Mutating a nanobody against a MarR family regulator

How does a protein hold on to a surface crowded with negative charge? That was the problem at this site on a MarR family DNA-binding transcriptional regulator from Georgenia. Glutamates and aspartates, which are costly to pull out of water, lay among nonpolar and aromatic side chains.

Binding was never measured; all structures and outcomes here were computed.

Target sequence: MSDPRWLSPVERETWLSISELVTTLQGALDTRLQQHAGVTFYEYMVMAMLSEHDDRTLQLSELAELTSGSLSRLSHVLTRLERHGWVVRERSPLNPRARIATLTDEGLEKVEQTAPAHVRDVRELVFDAIAPEDVPELARILAPVLDRARPPGRRVRTGRGLGVR

Starting nanobody: EVQLVESGGGLVQPGGSLRLSCAASGFKISDGYMSWVRQAPGKGLEWIGRILARDRTDYNPSLQSLVTISRDNSKNTLYLQMNSLRAEDTATYYCARSRLYSKTDFDYWGQGTTVTVSS

Backbone model:
Amino acid sequence: MSDPRWLSPVERETWLSISELVTTLQGALDTRLQQHAGVTFYEYMVMAMLSEHDDRTLQLSELAELTSGSLSRLSHVLTRLERHGWVVRERSPLNPRARIATLTDEGLEKVEQTAPAHVRDVRELVFDAIAPEDVPELARILAPVLDRARPPGRRVRTGRGLGVR
Amino acid sequence: EVQLVESGGGLVQPGGSLRLSCAASGFKISDGYMSWVRQAPGKGLEWIGRILARDRTDYNPSLQSLVTISRDNSKNTLYLQMNSLRAEDTATYYCARSRLYSKTDFDYWGQGTTVTVSS
């Protein structure tokens, strides 16, 4: 392509907003999580992801994909989480070339103790700024962009809601 | 295959007590977040409470003085103890596996057991 299809003025403004949000929101969540739980956002996201999977276990490659991190970044984080006794790593019994990570009972407790404050932070930074009726539209708009940005792979499993008051 | 089976329902007089059971299979009850919910006739689902790691509990504030949730990990069974029952506690009671961050997003639930409170 010798000349790209350049962004319109509103597309440019929107792109700059997305770009700023990517860095600013993550930084704000890191600061808050470190203050009340002593973990980074990525560390908490790794543990939270494990907490919602069967046997609290995932292969490292799957976990890196689901947390949007590199294997190198994930490995460093897992080393820190192991020092706390929150995660263990081992070779997969089903595939000896693969490594798995398992959230311990202590790690599960850490996730559960941290979740109320983390949910408050997510509400204050994101959902309190958005009309509740706009949340479904935001989800609809974001989905195809996220689909293109993720590498090909497995989706995070979703639950079946029951609708409770 | 995940299965949750509630039992222990029945007819009880006002002021009485009842203990419900939920037998789980296909997963370890200690691995997940387990909840009790109920549905009174003609009404929506009402969250009662949940049990967390190390048997910590979190209850619907309107019910917390009336109920106790416990589990026996060796039997893979969840329990709901209900006291001082009233006619308004007549409902079908379900156990369910819940999600992190939401008290009302369940990925598995049972068929329910019916409790009727009447004199």

Residues are numbered sequentially along each chain, not by an antibody scheme. Each candidate was made from, and compared with, the best design so far, called the working design.

Candidate 1. Mutating aspartate 31 to asparagine in CDR1 and alanine 53 to isoleucine in CDR2 boosted predicted affinity for the target. Asp31 had formed a salt bridge with target Arg56 but sat near the like-charged Asp55; neutral Asn31 hydrogen-bonded to both. Ile53 kept alanine's contacts and added packing against target Asp105 and Glu112. Either mutation could have been responsible, and both entered the working design.

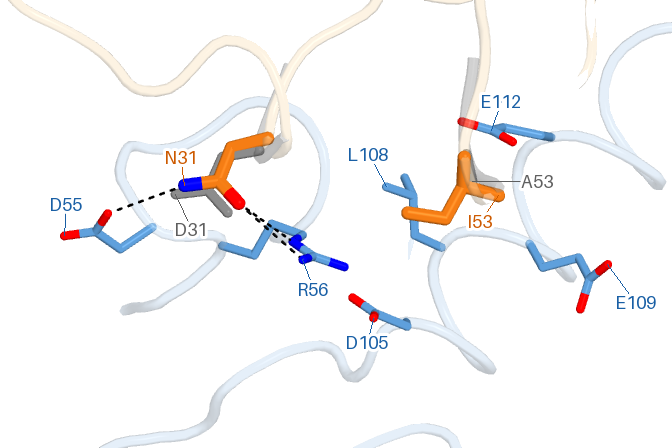
Aspartate 31 to asparagine and alanine 53 to isoleucine, with old side chains gray, new ones orange and target residues, including Asp55, Arg56 and Glu112, blue. In every panel, a dashed line is a polar contact in that particular model; the discussion ignores those that don't recur across predictions.

Candidate 2. Leucine 52 to lysine in CDR2 likely made a far poorer binder than the working design. Leu52 had rested against target Glu112, and although lysine might have paired with that acid, the variant could not be placed reliably. Nonpolar packing may have mattered more here than charge. Leucine stayed.

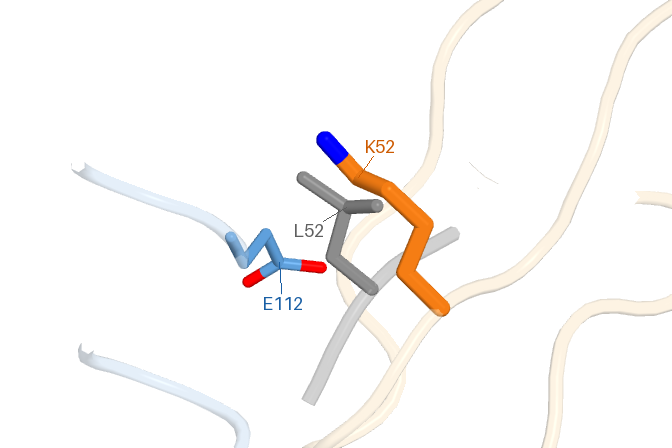
Leucine 52 to lysine, beside target Glu112.

Candidate 3. With tyrosine 33 mutated to arginine in CDR1, the modelled grip on the target was tighter than before. Tyr33 had hydrogen-bonded to target Ser51 and lain against Leu108 and Glu112. Arg33 formed salt bridges with target Glu52 and Glu112, suggesting that a long, positive side chain suited the space between these acids. It was carried forward.

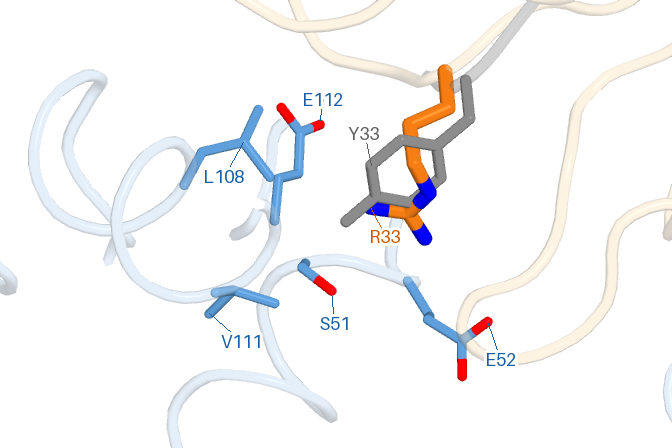
Tyrosine 33 to arginine, among target Ser51, Glu52, Leu108 and Glu112.

Candidate 4. The model said that leucine 52 to aspartate greatly weakened the interface. Unlike leucine, Asp52 made no lasting contact with target Glu112, which may have repelled it. Neighbouring Ile53 lost its packing against target Glu109 and its backbone hydrogen bond to Glu112, while binder Arg54 lost its salt bridge to target Glu106. The mutation was dropped.

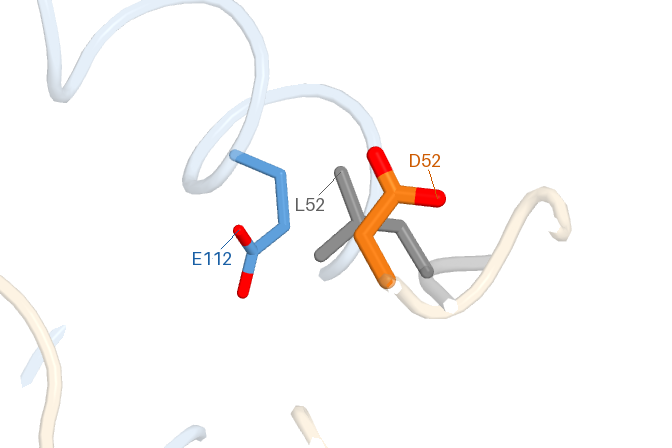
Leucine 52 to aspartate, beside target Glu112.

Candidate 5. The arginine 54 to lysine mutation in CDR2 spared predicted affinity. Arginine had bridged target Glu106 and Glu109, whereas lysine paired only with Glu109. A positive side chain lying against Glu109 apparently sufficed, but with nothing gained, the working design kept arginine.

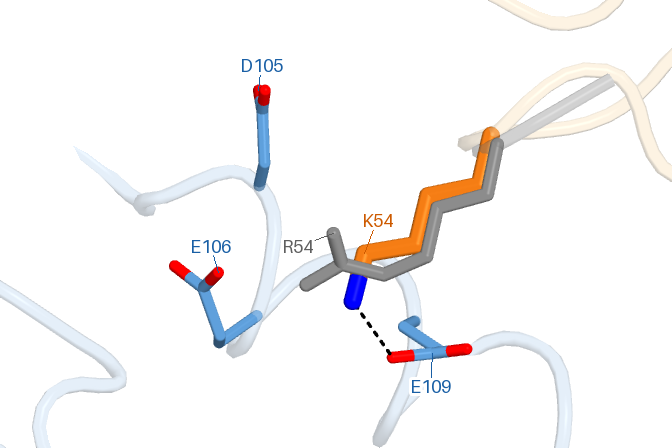
Arginine 54 to lysine, near target Asp105, Glu106 and Glu109.

Candidate 6. Arginine 33 to phenylalanine, together with isoleucine 53 to alanine, likely gave a poorer binder. Phe33 lay against target Leu108 and Glu112 but could not form arginine's salt bridges, and Ala53 gave up packing against target Asp105 and Glu112. This candidate could not separate those losses, and neither mutation was kept.

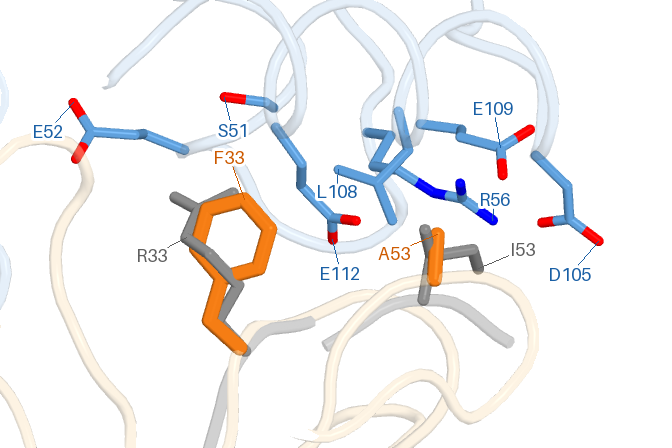
Arginine 33 to phenylalanine and isoleucine 53 to alanine, near target Glu52, Asp105, Leu108 and Glu112.

Candidate 7. The lysine 28 to aspartate variant's predicted grip was no tighter or looser than before. In CDR1, Lys28 had made no consistent contact, and Asp28 only grazed target Asp55. The position was probably too peripheral for a charge reversal to matter. Lysine remained.

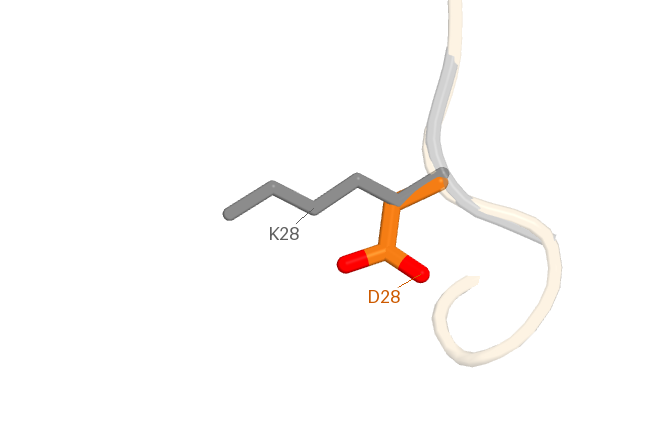
Lysine 28 to aspartate, with no target residue close enough to draw.

Candidate 8. According to the model, asparagine 31 to aspartate, with arginine 97 to lysine in CDR3, left the interface about as strong. Asn31 had hydrogen-bonded to target Asp55; Asp31 bonded to that residue's backbone but brought like charges together. Lys97 lost arginine's salt bridge to target Asp54 and only brushed Glu52. The contacts did not explain why this cost so little. Neither mutation was adopted.

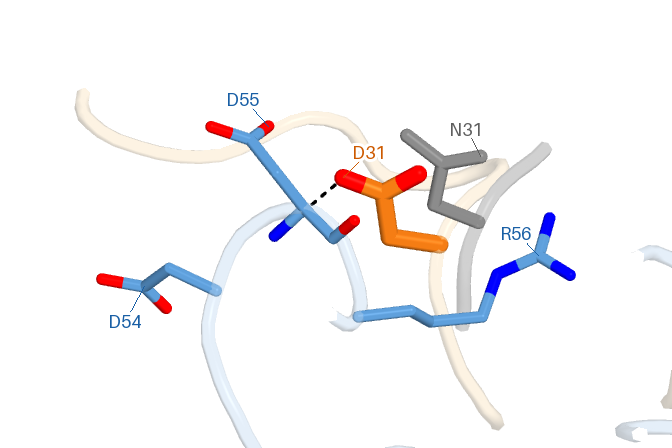
Asparagine 31 to aspartate, beside target Asp54, Asp55 and Arg56.

Candidate 9. Mutating lysine 28 to threonine and arginine 33 to tyrosine compromised predicted affinity. Thr28 scarcely reached target Asp55, while Tyr33 packed against target Leu108 and Glu112 without arginine's salt bridges. Given candidates 3 and 7, position 33 was the likelier cause, although threonine was not tested alone. Both were discarded.

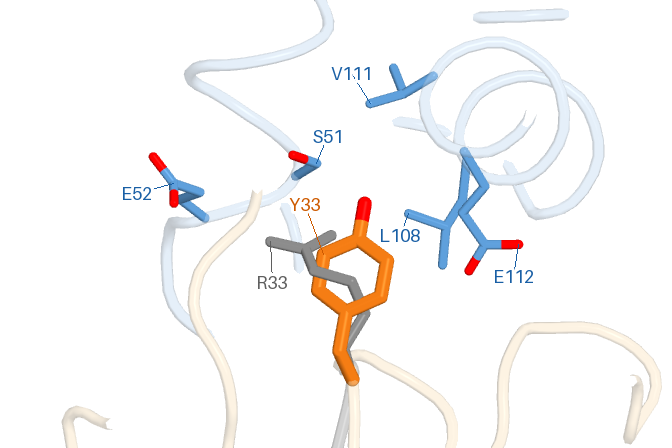
Arginine 33 to tyrosine, among target Ser51, Glu52, Leu108 and Glu112.

Candidate 10. Arginine 99 to lysine in CDR3 gave a binder likely on par with the working design. Each side chain made only glancing contact with target Glu52, so a swap that preserved the charge presumably had little to disturb. Arginine was retained.

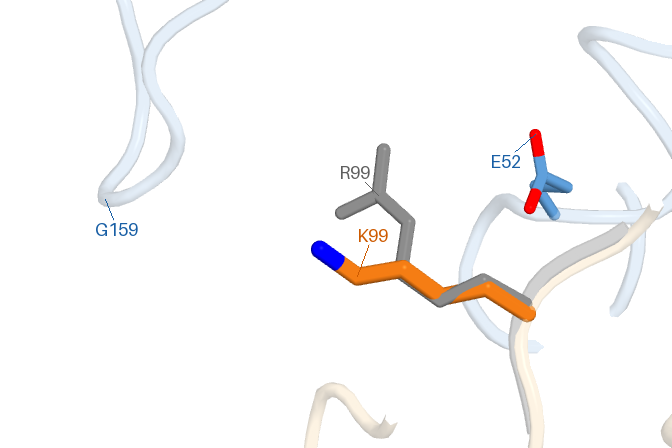
Arginine 99 to lysine, near target Glu52 and Gly159.

Candidate 11. The isoleucine 53 to asparagine variant's computed grip was about the same as before. Asn53 kept the packing against target Leu108 and the backbone hydrogen bond to Glu112, and traded isoleucine's other packing for hydrogen bonds to Glu109 and the Asp105 backbone. Target Glu109 also switched its salt bridge from binder Arg54 to binder Arg56. Polar contacts seemed to compensate for lost packing, and isoleucine stayed.

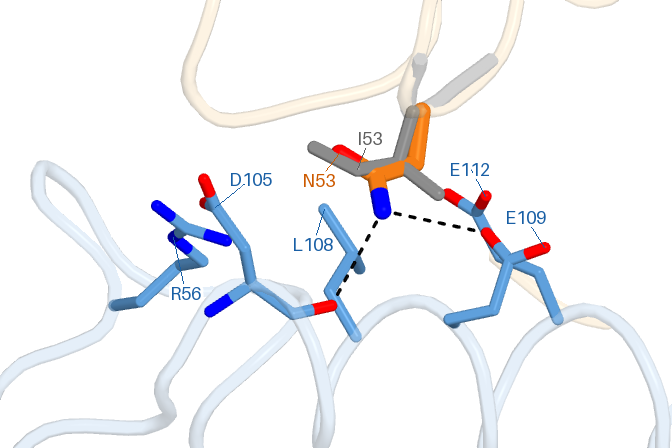
Isoleucine 53 to asparagine, against target Asp105, Leu108, Glu109 and Glu112.

Candidate 12. The model said that arginine 33 to phenylalanine, on its own, weakened the interface. The ring again lay against target Leu108 and Glu112, and the salt bridges to Glu52 and Glu112 disappeared. This supported the inference that aromatic packing could not replace positive charge here. Arg33 was kept.

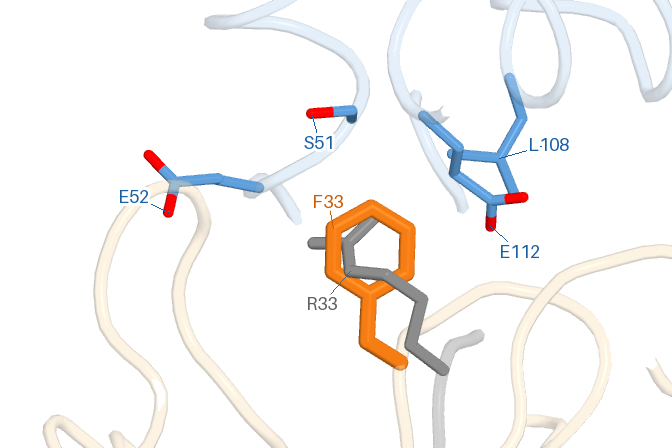
Arginine 33 to phenylalanine, among target Ser51, Glu52, Leu108 and Glu112.

Candidate 13. The tyrosine 101 to asparagine mutation in CDR3 severely compromised predicted affinity. Tyr101 had nestled against target Tyr44, His118 and Val119; with asparagine, no dependable arrangement of the complex emerged. A small polar amide probably could not cover this patch as the ring had. Tyrosine stayed.

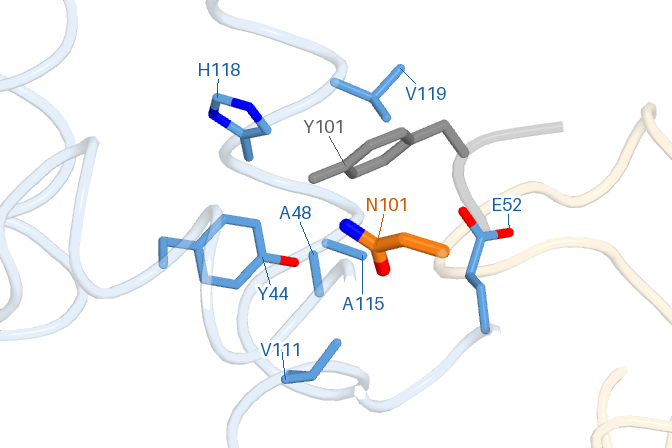
Tyrosine 101 to asparagine, laid onto the earlier design's pose near target Tyr44, His118 and Val119.

Candidate 14. Aspartate 107 to serine in CDR3 likely made a better binder than the working design. Both residues only skimmed target Gly159 and Arg160, and the gains appeared elsewhere. Binder Phe27 packed against target Asp54, binder Tyr108 hydrogen-bonded to it, and binder Arg97 hydrogen-bonded to the backbone of target His53. Removing a negative charge may have let the nanobody settle against this acidic loop. Ser107 joined the working design.

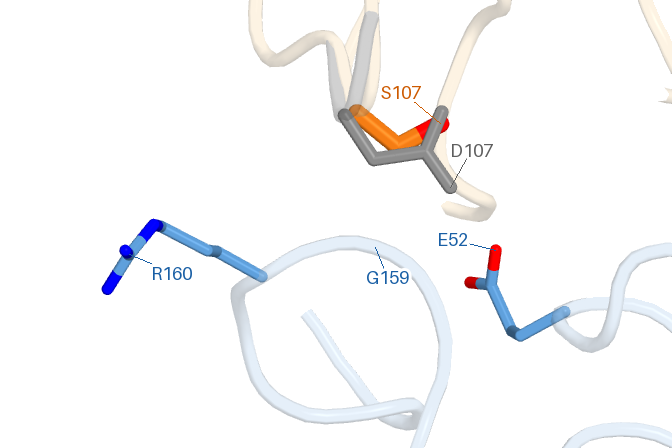
Aspartate 107 to serine, near target Glu52, Gly159 and Arg160.

Candidate 15. With arginine 33 mutated to tryptophan and tyrosine 101 to arginine, the modelled grip was far looser than before. The mutations removed both the charge that had paired with target Glu52 and Glu112 and the ring that had covered target Tyr44, His118 and Val119. The complex was too uncertain to show new contacts, and neither mutation could be blamed alone. Both were dropped.

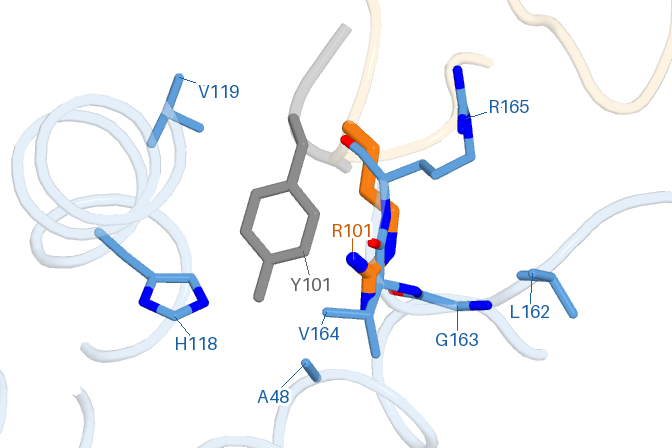
Tyrosine 101 to arginine, laid onto the earlier design's pose near target Ala48, His118 and Val119.

Candidate 16. In the model, leucine 52 to asparagine weakened the interface. Asn52 hardly met target Glu112, where leucine had packed, and binder Ile53 lost its packing against target Glu109 and Glu112 and its backbone hydrogen bond to the latter. Since even a neutral replacement hurt, leucine's nonpolar bulk probably helped seat CDR2. The mutation was not kept.

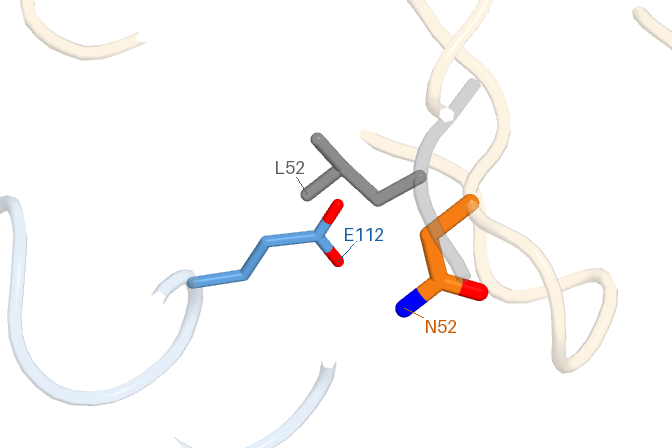
Leucine 52 to asparagine, beside target Glu112.

The best design overall was candidate 14, which carried aspartate 31 to asparagine, tyrosine 33 to arginine, alanine 53 to isoleucine and aspartate 107 to serine. It was predicted to bind far better than the starting nanobody, with moderate confidence in the modelled interface.

Final sequence: EVQLVESGGGLVQPGGSLRLSCAASGFKISNGRMSWVRQAPGKGLEWIGRILIRDRTDYNPSLQSLVTISRDNSKNTLYLQMNSLRAEDTATYYCARSRLYSKTDFSYWGQGTTVTVSS

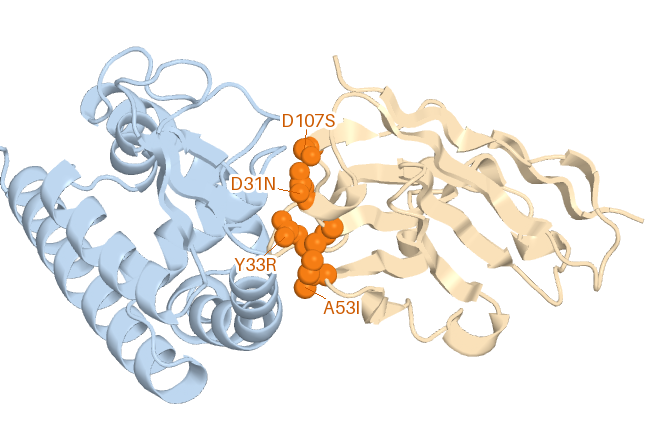
The whole final complex, with the target pale blue, the binder pale orange and side chains that differ from the start as orange spheres.

The predictions favored a binder that combined well-placed positive charge with nonpolar packing: arginine at 33 between target Glu52 and Glu112, leucine at 52 against Glu112, and tyrosine at 101 on target Tyr44, His118 and Val119. Binder Leu100 also packed against target Ala48 and Val111 but was never varied. Binder position 53 accepted isoleucine or asparagine, 54 accepted arginine or lysine, and 107 did better with serine than aspartate. The predictions argued against aromatic residues at 33, charged or polar residues at 52, and a small polar residue at 101. Even on this acidic surface, the modelled value of a positive charge depended on where it sat and what it replaced.